# A minibinder against Streptomyces peptidase M23

The starting design is an 81-residue minibinder that rests two helices and its N-terminal loop against a strand and several loops of peptidase M23 from Streptomyces. All structures and binding outcomes here are computed rather than measured.

Target: MRMKRTLALLVASAAVTLGMATPASAYACNTGFFCLYYNSNQGGARWFTDGDVPNLAGEIFTTWANGEGEPVKNNAASTQNASNYCYRVYYNSYYAGPYDTVQAHTSRNLVNTYNNNASVRDLIC

Starting design: RRRYDVPFSSDVSSPAAAFDELRDAKRRRAAARGVRVSELSQDDFEMIYQALAHAVRRSLRRFGISGREMYRRFRRVVESA

Structure prediction before any mutation:
């Protein structure tokens, strides 16, 4: 009878709700991506990638928050890594100079590359 | 490794062609989700923009369009639904 399936639908609705428990704000990093944020502590507008970016020139923060429309290059303050890969944020283009390492599924403020960032890549670390 | 799963031409003949692709991508994504373009989420717009910008970056640079100007024009397209 449909009543038993209605109870299963309620369970599925809870699972859908959990699945739709996407970030409460537009600032949370999408699953599978690496995000840079304009402000520290994952604040402000974000930019995201699912792979290597050898030069951040021309990349723009696109979230409707503080820093929207600003260039990413040399303006990122923090990170959220929602991917299964380690990421590094580099001071210079083409993965050169000082860097910060961000473990898979972690968030952190940039230190060596705080507001001085020109490339990112994934790696196994 | 593919940056985004959004197909765009990587070589466009004019700035207008790039923004036509943007409008078409918005329509396709809305249709795939069964919603109007005005109902697309901020994540949808950011995904489409960043995929487009990556695909056409070289062409727009040749046209003398900065990343900031490209984004400014993108925002107008997004806002115009």
């Amino acid at each position: 009878m449909r009543m038993k399936r209605t109870l299963a639908l309620l369970v599925a609705s809870a699972a859908v709700t959990l699945g739709m428990a996407t970030p409460a704000s537009a600032y949370a990093c999408n699953t599978g991506f690496f995000c840079l944020y304009y402000n520290s502590n994952q604040g402000g507008a974000r930019w995201f990638t699912d792979g290597d970016v050898p030069n951040l020139a021309g990349e723009i923060f696109t979230t409707w928050a503080n820093g929207e429309g600003e260039p990413v290059k040399n303006n990122a303050a923090s990170t959220q890594n929602a991917s299964n890969y380690c990421y590094r944020v580099y001071y210079n283009s083409y993965y050169a100079g000082p860097y910060d390492t961000v473990q898979a599924h972690t968030s952190r403020n940039l230190v060596n590359t705080y507001n001085n960032n020109a490339s990112v890549r994934d790696l196994i670390c | 490794r593919r940056r985004y799963d959004v197909p765009f031409s990587s070589d466009v003949s004019s700035p207008a062609a790039a923004f036509d692709e943007l409008r078409d991508a918005k329509r396709r994504r809305a249709a795939a989700r069964g919603v109007r373009v005005s109902e697309l989420s901020q994540d949808d717009f950011e995904m489409i923009y960043q995929a487009l910008a990556h695909a056409v970056r070289r062409s727009l640079r040749r046209f003398g369009i900065s990343g900031r100007e490209m984004y400014r024009r993108f925002r107008r397209v997004v806002e115009s639904a």

The binder's helix 2 contacts the target strand carrying R46 and F48, along with the target loop carrying T62, T63 and W64. Helix 3 meets that same loop region, out to target P71, while the N-terminal loop reaches target F33 and D50. Each variant is made from the best design so far, initially this one.

## Helix 2 and the N-terminal loop

Given E46N in helix 2 and R68V in helix 3, the first variant is expected to fall short of the starting design in binding. Binder E46 forms a salt bridge with target R46, lies against F48 and hydrogen-bonds to T62 and T63. Binder R68 pairs with target E70 and touches P71. The variant removes both charges and cannot be placed reliably on the target, leaving each mutation's share unclear.

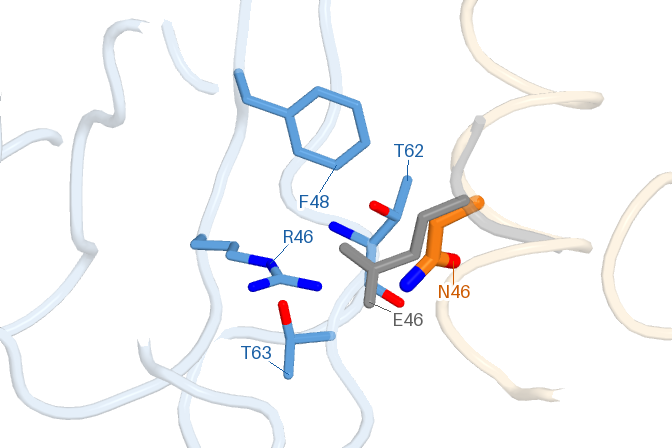
E46N overlaid on the earlier pose, with the old side chain gray, the new one orange and target R46, F48, T62 and T63 blue. Here and below, any dashes link polar atoms that lie close in one sampled model; a bond that most other predictions lack is treated as absent in the text.

E46V alone likely makes a looser binder, by prediction. Valine can neither pair with target R46 nor accept hydrogen bonds from the two threonines. No dependable pose emerges, but losing this polar network is a plausible cause.

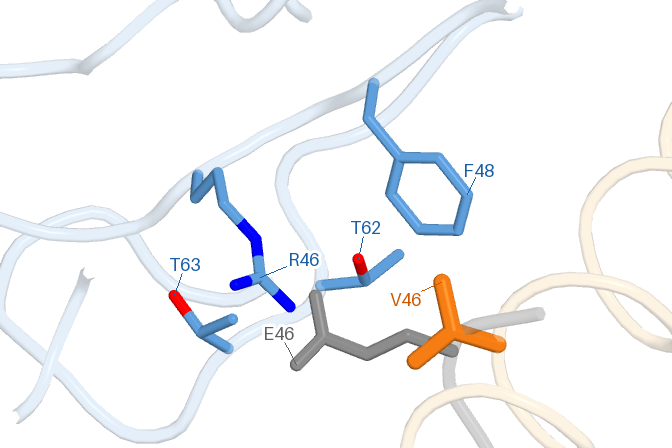
E46V beside target R46, F48, T62 and T63.

With Q42M in helix 2, modelled binding drops. The binder's glutamine lies against target W64. Methionine is similar in length but lacks the amide, which suggests that a polar tip is useful here, although the new side chain's position is uncertain.

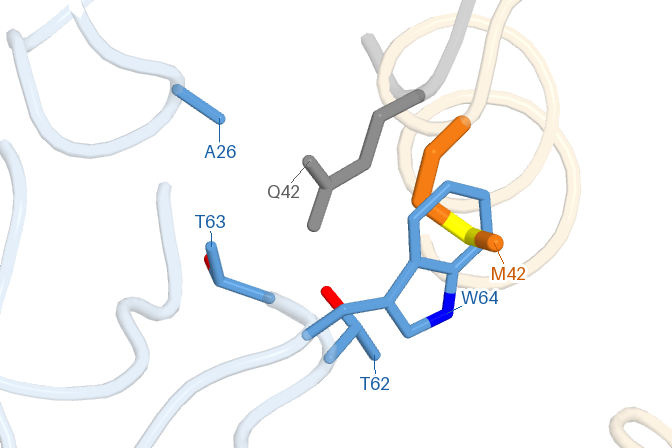
Q42M overlaid on the earlier pose, with target A26, T62, T63 and W64.

In terms of predicted binding, Y4E in the N-terminal loop presumably makes the binder inferior to the starting design. The tyrosine rests against target F33 and hydrogen-bonds to the backbone of F48. Glutamate offers a charge in place of an aromatic ring, probably a poor match for phenylalanine, although the model leaves its contacts unresolved.

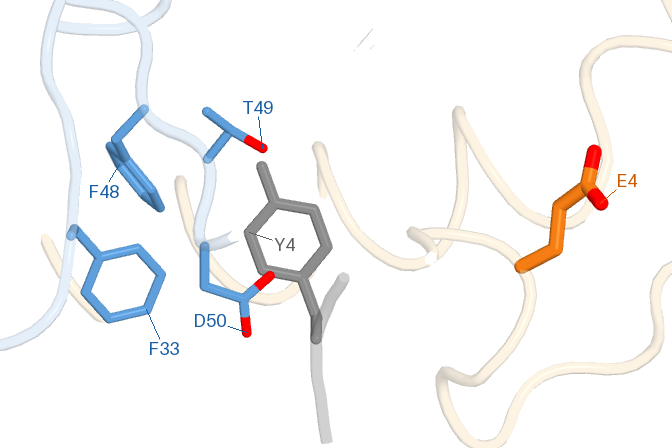
Y4E overlaid on the earlier pose, with target F33, F48, T49 and D50.

Under the Y4P variant, interaction with the target is predicted to be disfavoured. Proline is uncharged, but it restricts the backbone and has no amide hydrogen to donate. No reliable pose is found. Both replacements at this position remove the ring that meets target F33, which may be their common cost.

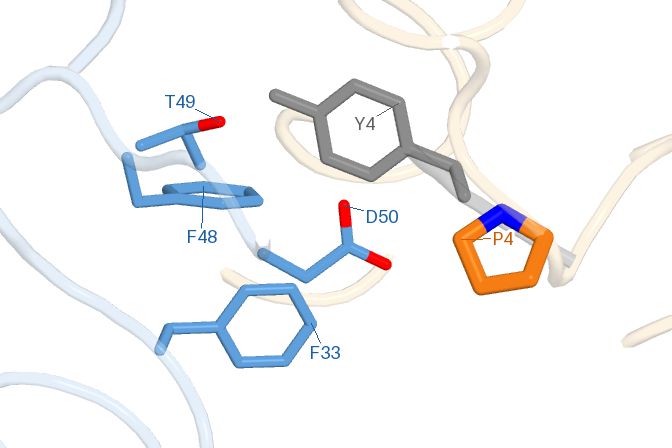
Y4P beside target F33, F48, T49 and D50.

Swapping in E46D is expected to leave a weaker binder. Aspartate keeps the negative charge but is one methylene shorter than glutamate. Its contacts are uncertain, yet the result suggests that charge alone is insufficient: the carboxylate probably has to reach target R46, T62 and T63 together.

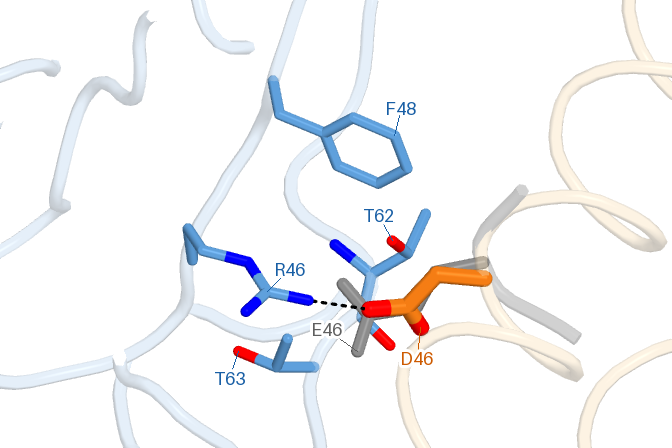
E46D beside target R46, F48, T62 and T63.

Given R57L in helix 2, the variant is expected to bind less well than the starting design. Binder R57 forms a salt bridge with target E59, which a shorter, neutral leucine cannot make. That loss is a likely explanation, though the variant has no trustworthy pose to confirm it.

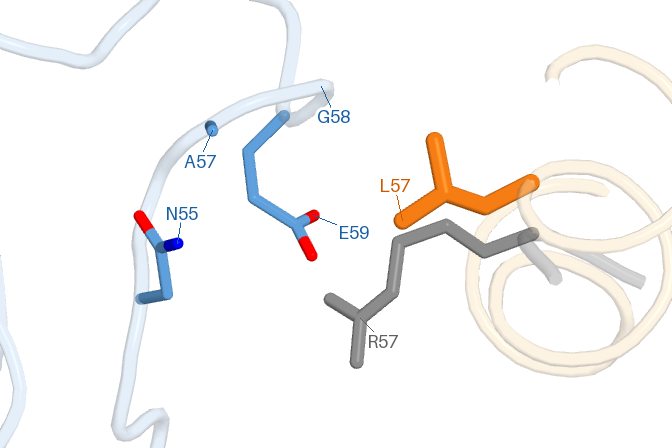
R57L overlaid on the earlier pose, with target N55, A57, G58 and E59.

Together, Q42I and R68E likely loosen binding, according to the model. Isoleucine puts a branched hydrocarbon where glutamine meets target W64. Glutamate at binder position 68 reverses the charge facing target E70, possibly turning attraction into repulsion. The complex is poorly defined, and the two effects cannot be separated.

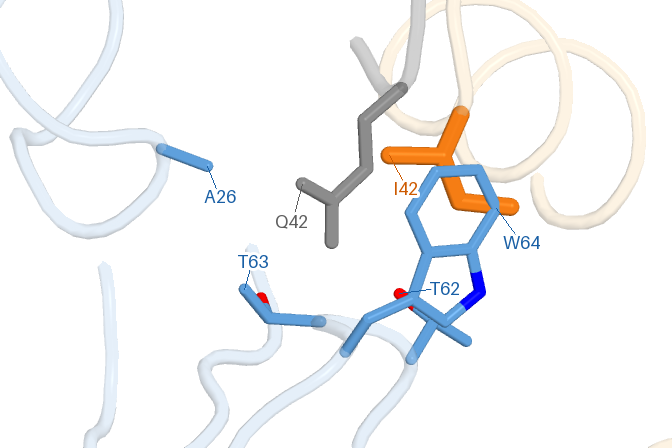
Q42I overlaid on the earlier pose, with target A26, T62, T63 and W64.

With Q50V in helix 2, computed binding falls. Binder Q50 lies against target W47 and F48 and hydrogen-bonds to the F48 backbone and to T62, linking the target's strand and loop. Valine's placement is unresolved, but it is probably too short to span them, and its side chain forms no hydrogen bonds.

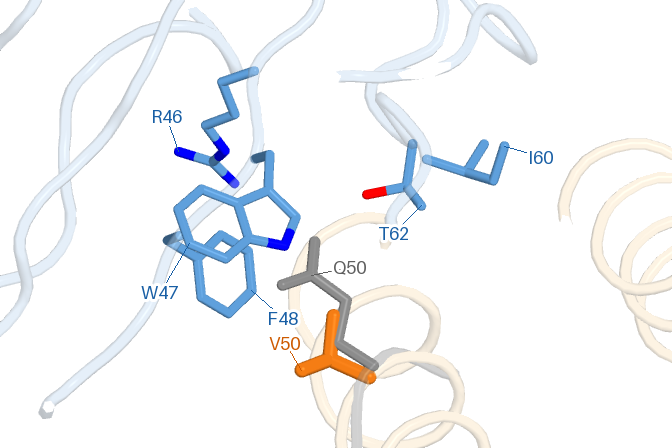
Q50V overlaid on the earlier pose, with target R46, W47, F48, I60 and T62.

In terms of modelled binding, R1W combined with Q42L presumably makes the binder inferior to the starting design, which remains the best so far. In the N-terminal loop, binder R1 pairs with target D122, touches Y85 and hydrogen-bonds to the backbone of D50. Tryptophan gives up the side chain's charge, while leucine removes the amide beside target W64. Either could be responsible, and no clear pose helps to decide.

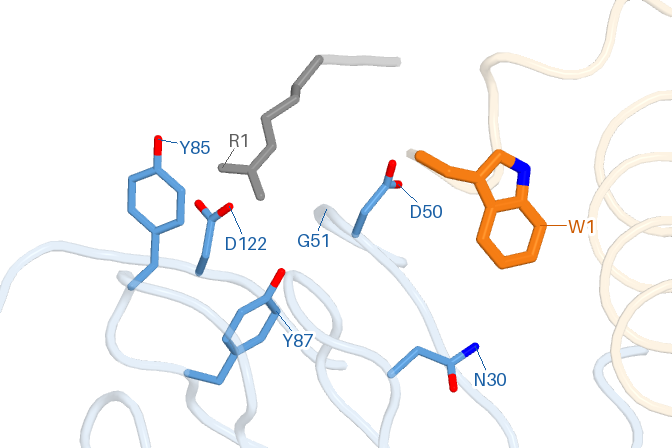
R1W overlaid on the earlier pose, with target N30, D50, G51, Y85, Y87 and D122.

## The helices and the target loop from G58 to P71

Under the G67P variant, in helix 3, interaction with the target is predicted to be favoured. The binder's glycine only grazes target G58 and I60, whereas the proline ring sits against both. Proline often disrupts helices, but here it seems to supply useful nonpolar surface, and it may also stiffen the backbone. G67P is carried forward.

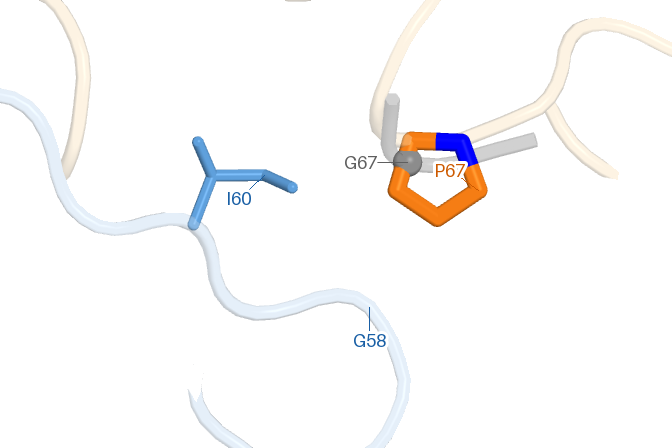
G67P beside target G58 and I60.

Swapping in H54R in helix 2 and R68V in helix 3 is expected to leave a stronger binder than the best design so far. Neither histidine nor arginine at position 54 keeps a lasting contact with the target. Binder V68 gives up the salt bridge to target E70 but still touches P71. Elsewhere, binder R3, F45 and R57 gain packing against target D50, W64 and G58 respectively, relative to the G67P design, and binder Q50 loses a hydrogen bond to target W47.

Both mutations are kept, and neither can take the credit alone. The bridge to target E70 appears dispensable in this setting, which points to E46N as the likelier problem in the first variant.

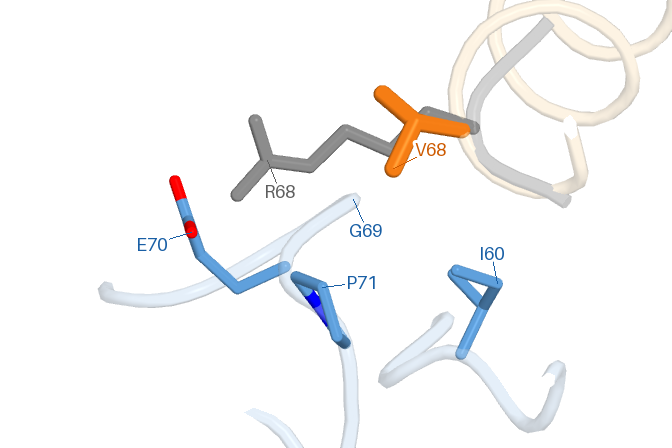
R68V beside target I60, G69, E70 and P71.

Given L52F in helix 2, the variant is expected to surpass the best design so far in binding. Neither side chain consistently touches the target, so the contacts do not explain the gain. The larger ring might improve packing within the binder itself. L52F is retained.

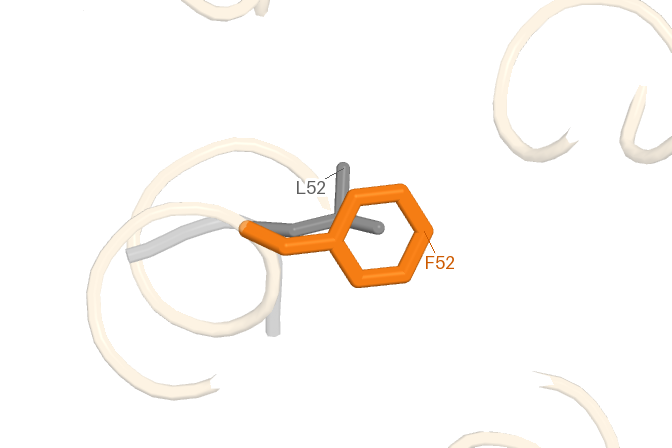
L52F, with no target residue near enough to be drawn.

## Around target W64 and F48

V78I in helix 3 likely makes a much tighter binder, by prediction. Binder V78 touches target W64, yet isoleucine, larger by one methylene, has no persistent target contact. The contacts therefore do not account for this large gain. Isoleucine generally suits a helix better than valine and may help settle the binder's fold. V78I joins the best design so far.

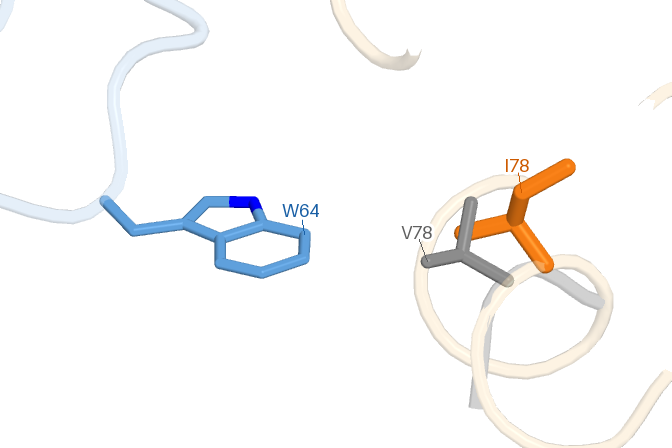
V78I beside target W64.

With D43L in helix 2, modelled binding holds about steady. Binder D43 hydrogen-bonds to target N30 and forms a salt bridge with R46, while leucine instead lies against N30 and F48. The new nonpolar contact seems roughly to repay the lost polar ones. The design keeps D43.

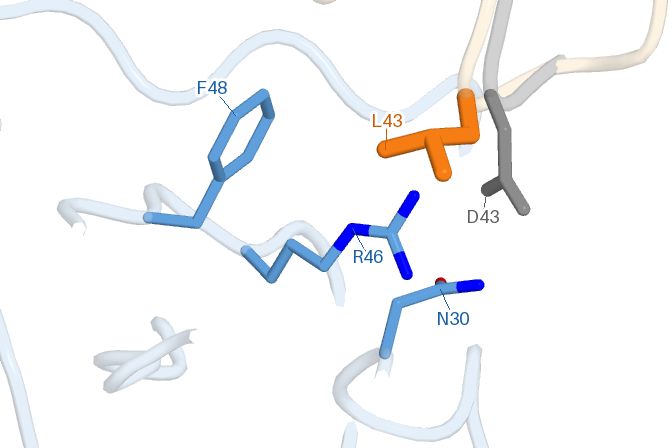
D43L beside target N30, R46 and F48.

In terms of predicted binding, F45L in helix 2 presumably makes the binder inferior to the best design so far. Both side chains touch target W64, but the smaller leucine may match its flat indole less well than an aromatic ring does. Other contacts shift too. Binder Q42 gains a hydrogen bond to the backbone of target W64, and binder I78 now touches that tryptophan. Meanwhile binder R2 loses its salt bridge to target D50, and binder P67 loses contact with target I60. F45 stays.

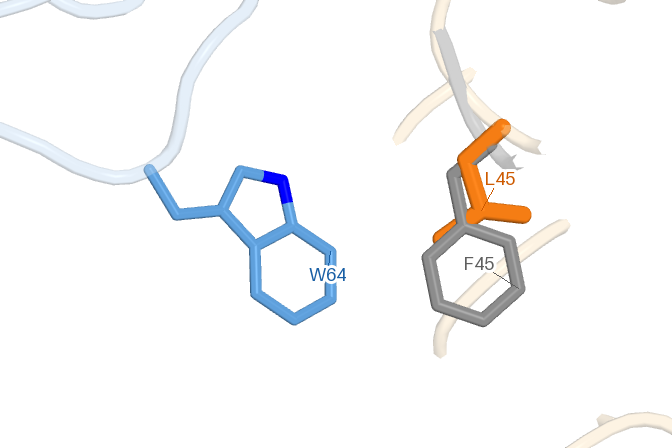
F45L beside target W64.

Under the Y71W variant, in helix 3, interaction with the target is computed to be disfavoured. Binder Y71 nestles among target I60, T62, E68 and G69, hydrogen-bonding to E68 and to the backbone of T62. Tryptophan keeps the bond to target E68 and reaches W64, but loses the backbone bond and the contact with G69. Tyrosine's smaller ring and hydroxyl probably fit this loop more closely, and Y71 is kept.

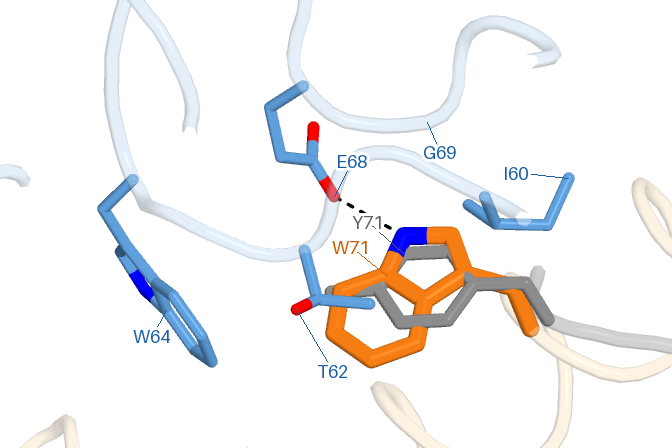
Y71W beside target I60, T62, W64, E68 and G69.

## The interface as a whole

The best design overall carries L52F, H54R, G67P, R68V and V78I. It is predicted to bind far better than the starting design, and its interface is modelled with confidence.

Final design: RRRYDVPFSSDVSSPAAAFDELRDAKRRRAAARGVRVSELSQDDFEMIYQAFARAVRRSLRRFGISPVEMYRRFRRVIESA

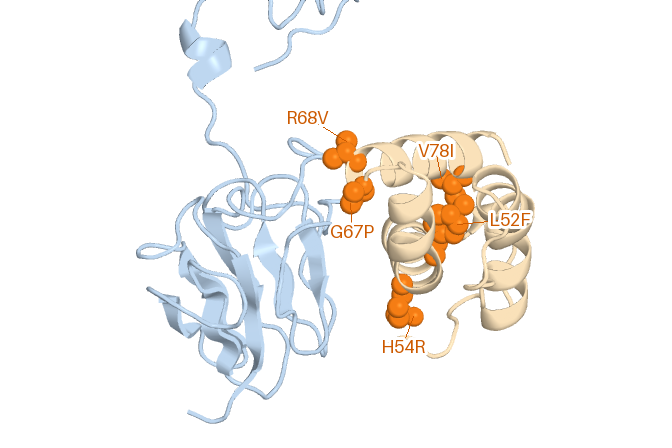
The whole final complex, with the target pale blue, the binder pale orange and the side chains that differ from the start as orange spheres.

The predictions favour a helix 2 whose polar side chains are long enough to reach their partners. Binder position 46 needs glutamate to join target R46, T62 and T63. Glutamine suits position 50, where it bonds to the backbone of target F48, and position 42, where it lies against target Y27, T63 and W64 and bonds to the backbone of T62. Arginine at position 57 complements target E59.

Around these, the predictions favour closely fitting rings: phenylalanine at binder position 45 against target W64, tyrosine at 71 between target T62 and E68, and proline at 67 against target G58 and I60. Binder R2, M47 and R75 also contact the target, though they are untested. Position 43 accepts aspartate or leucine, and V68 is favoured in combination with R54. F52 and especially I78 help without lasting target contact, so positions outside the direct interface also deserve attention.

The changes to avoid, by these predictions, are shortening or neutralising binder E46, putting nonpolar side chains at positions 42, 50 or 57, removing the aromatic ring at 4 or 45, and enlarging Y71 to tryptophan.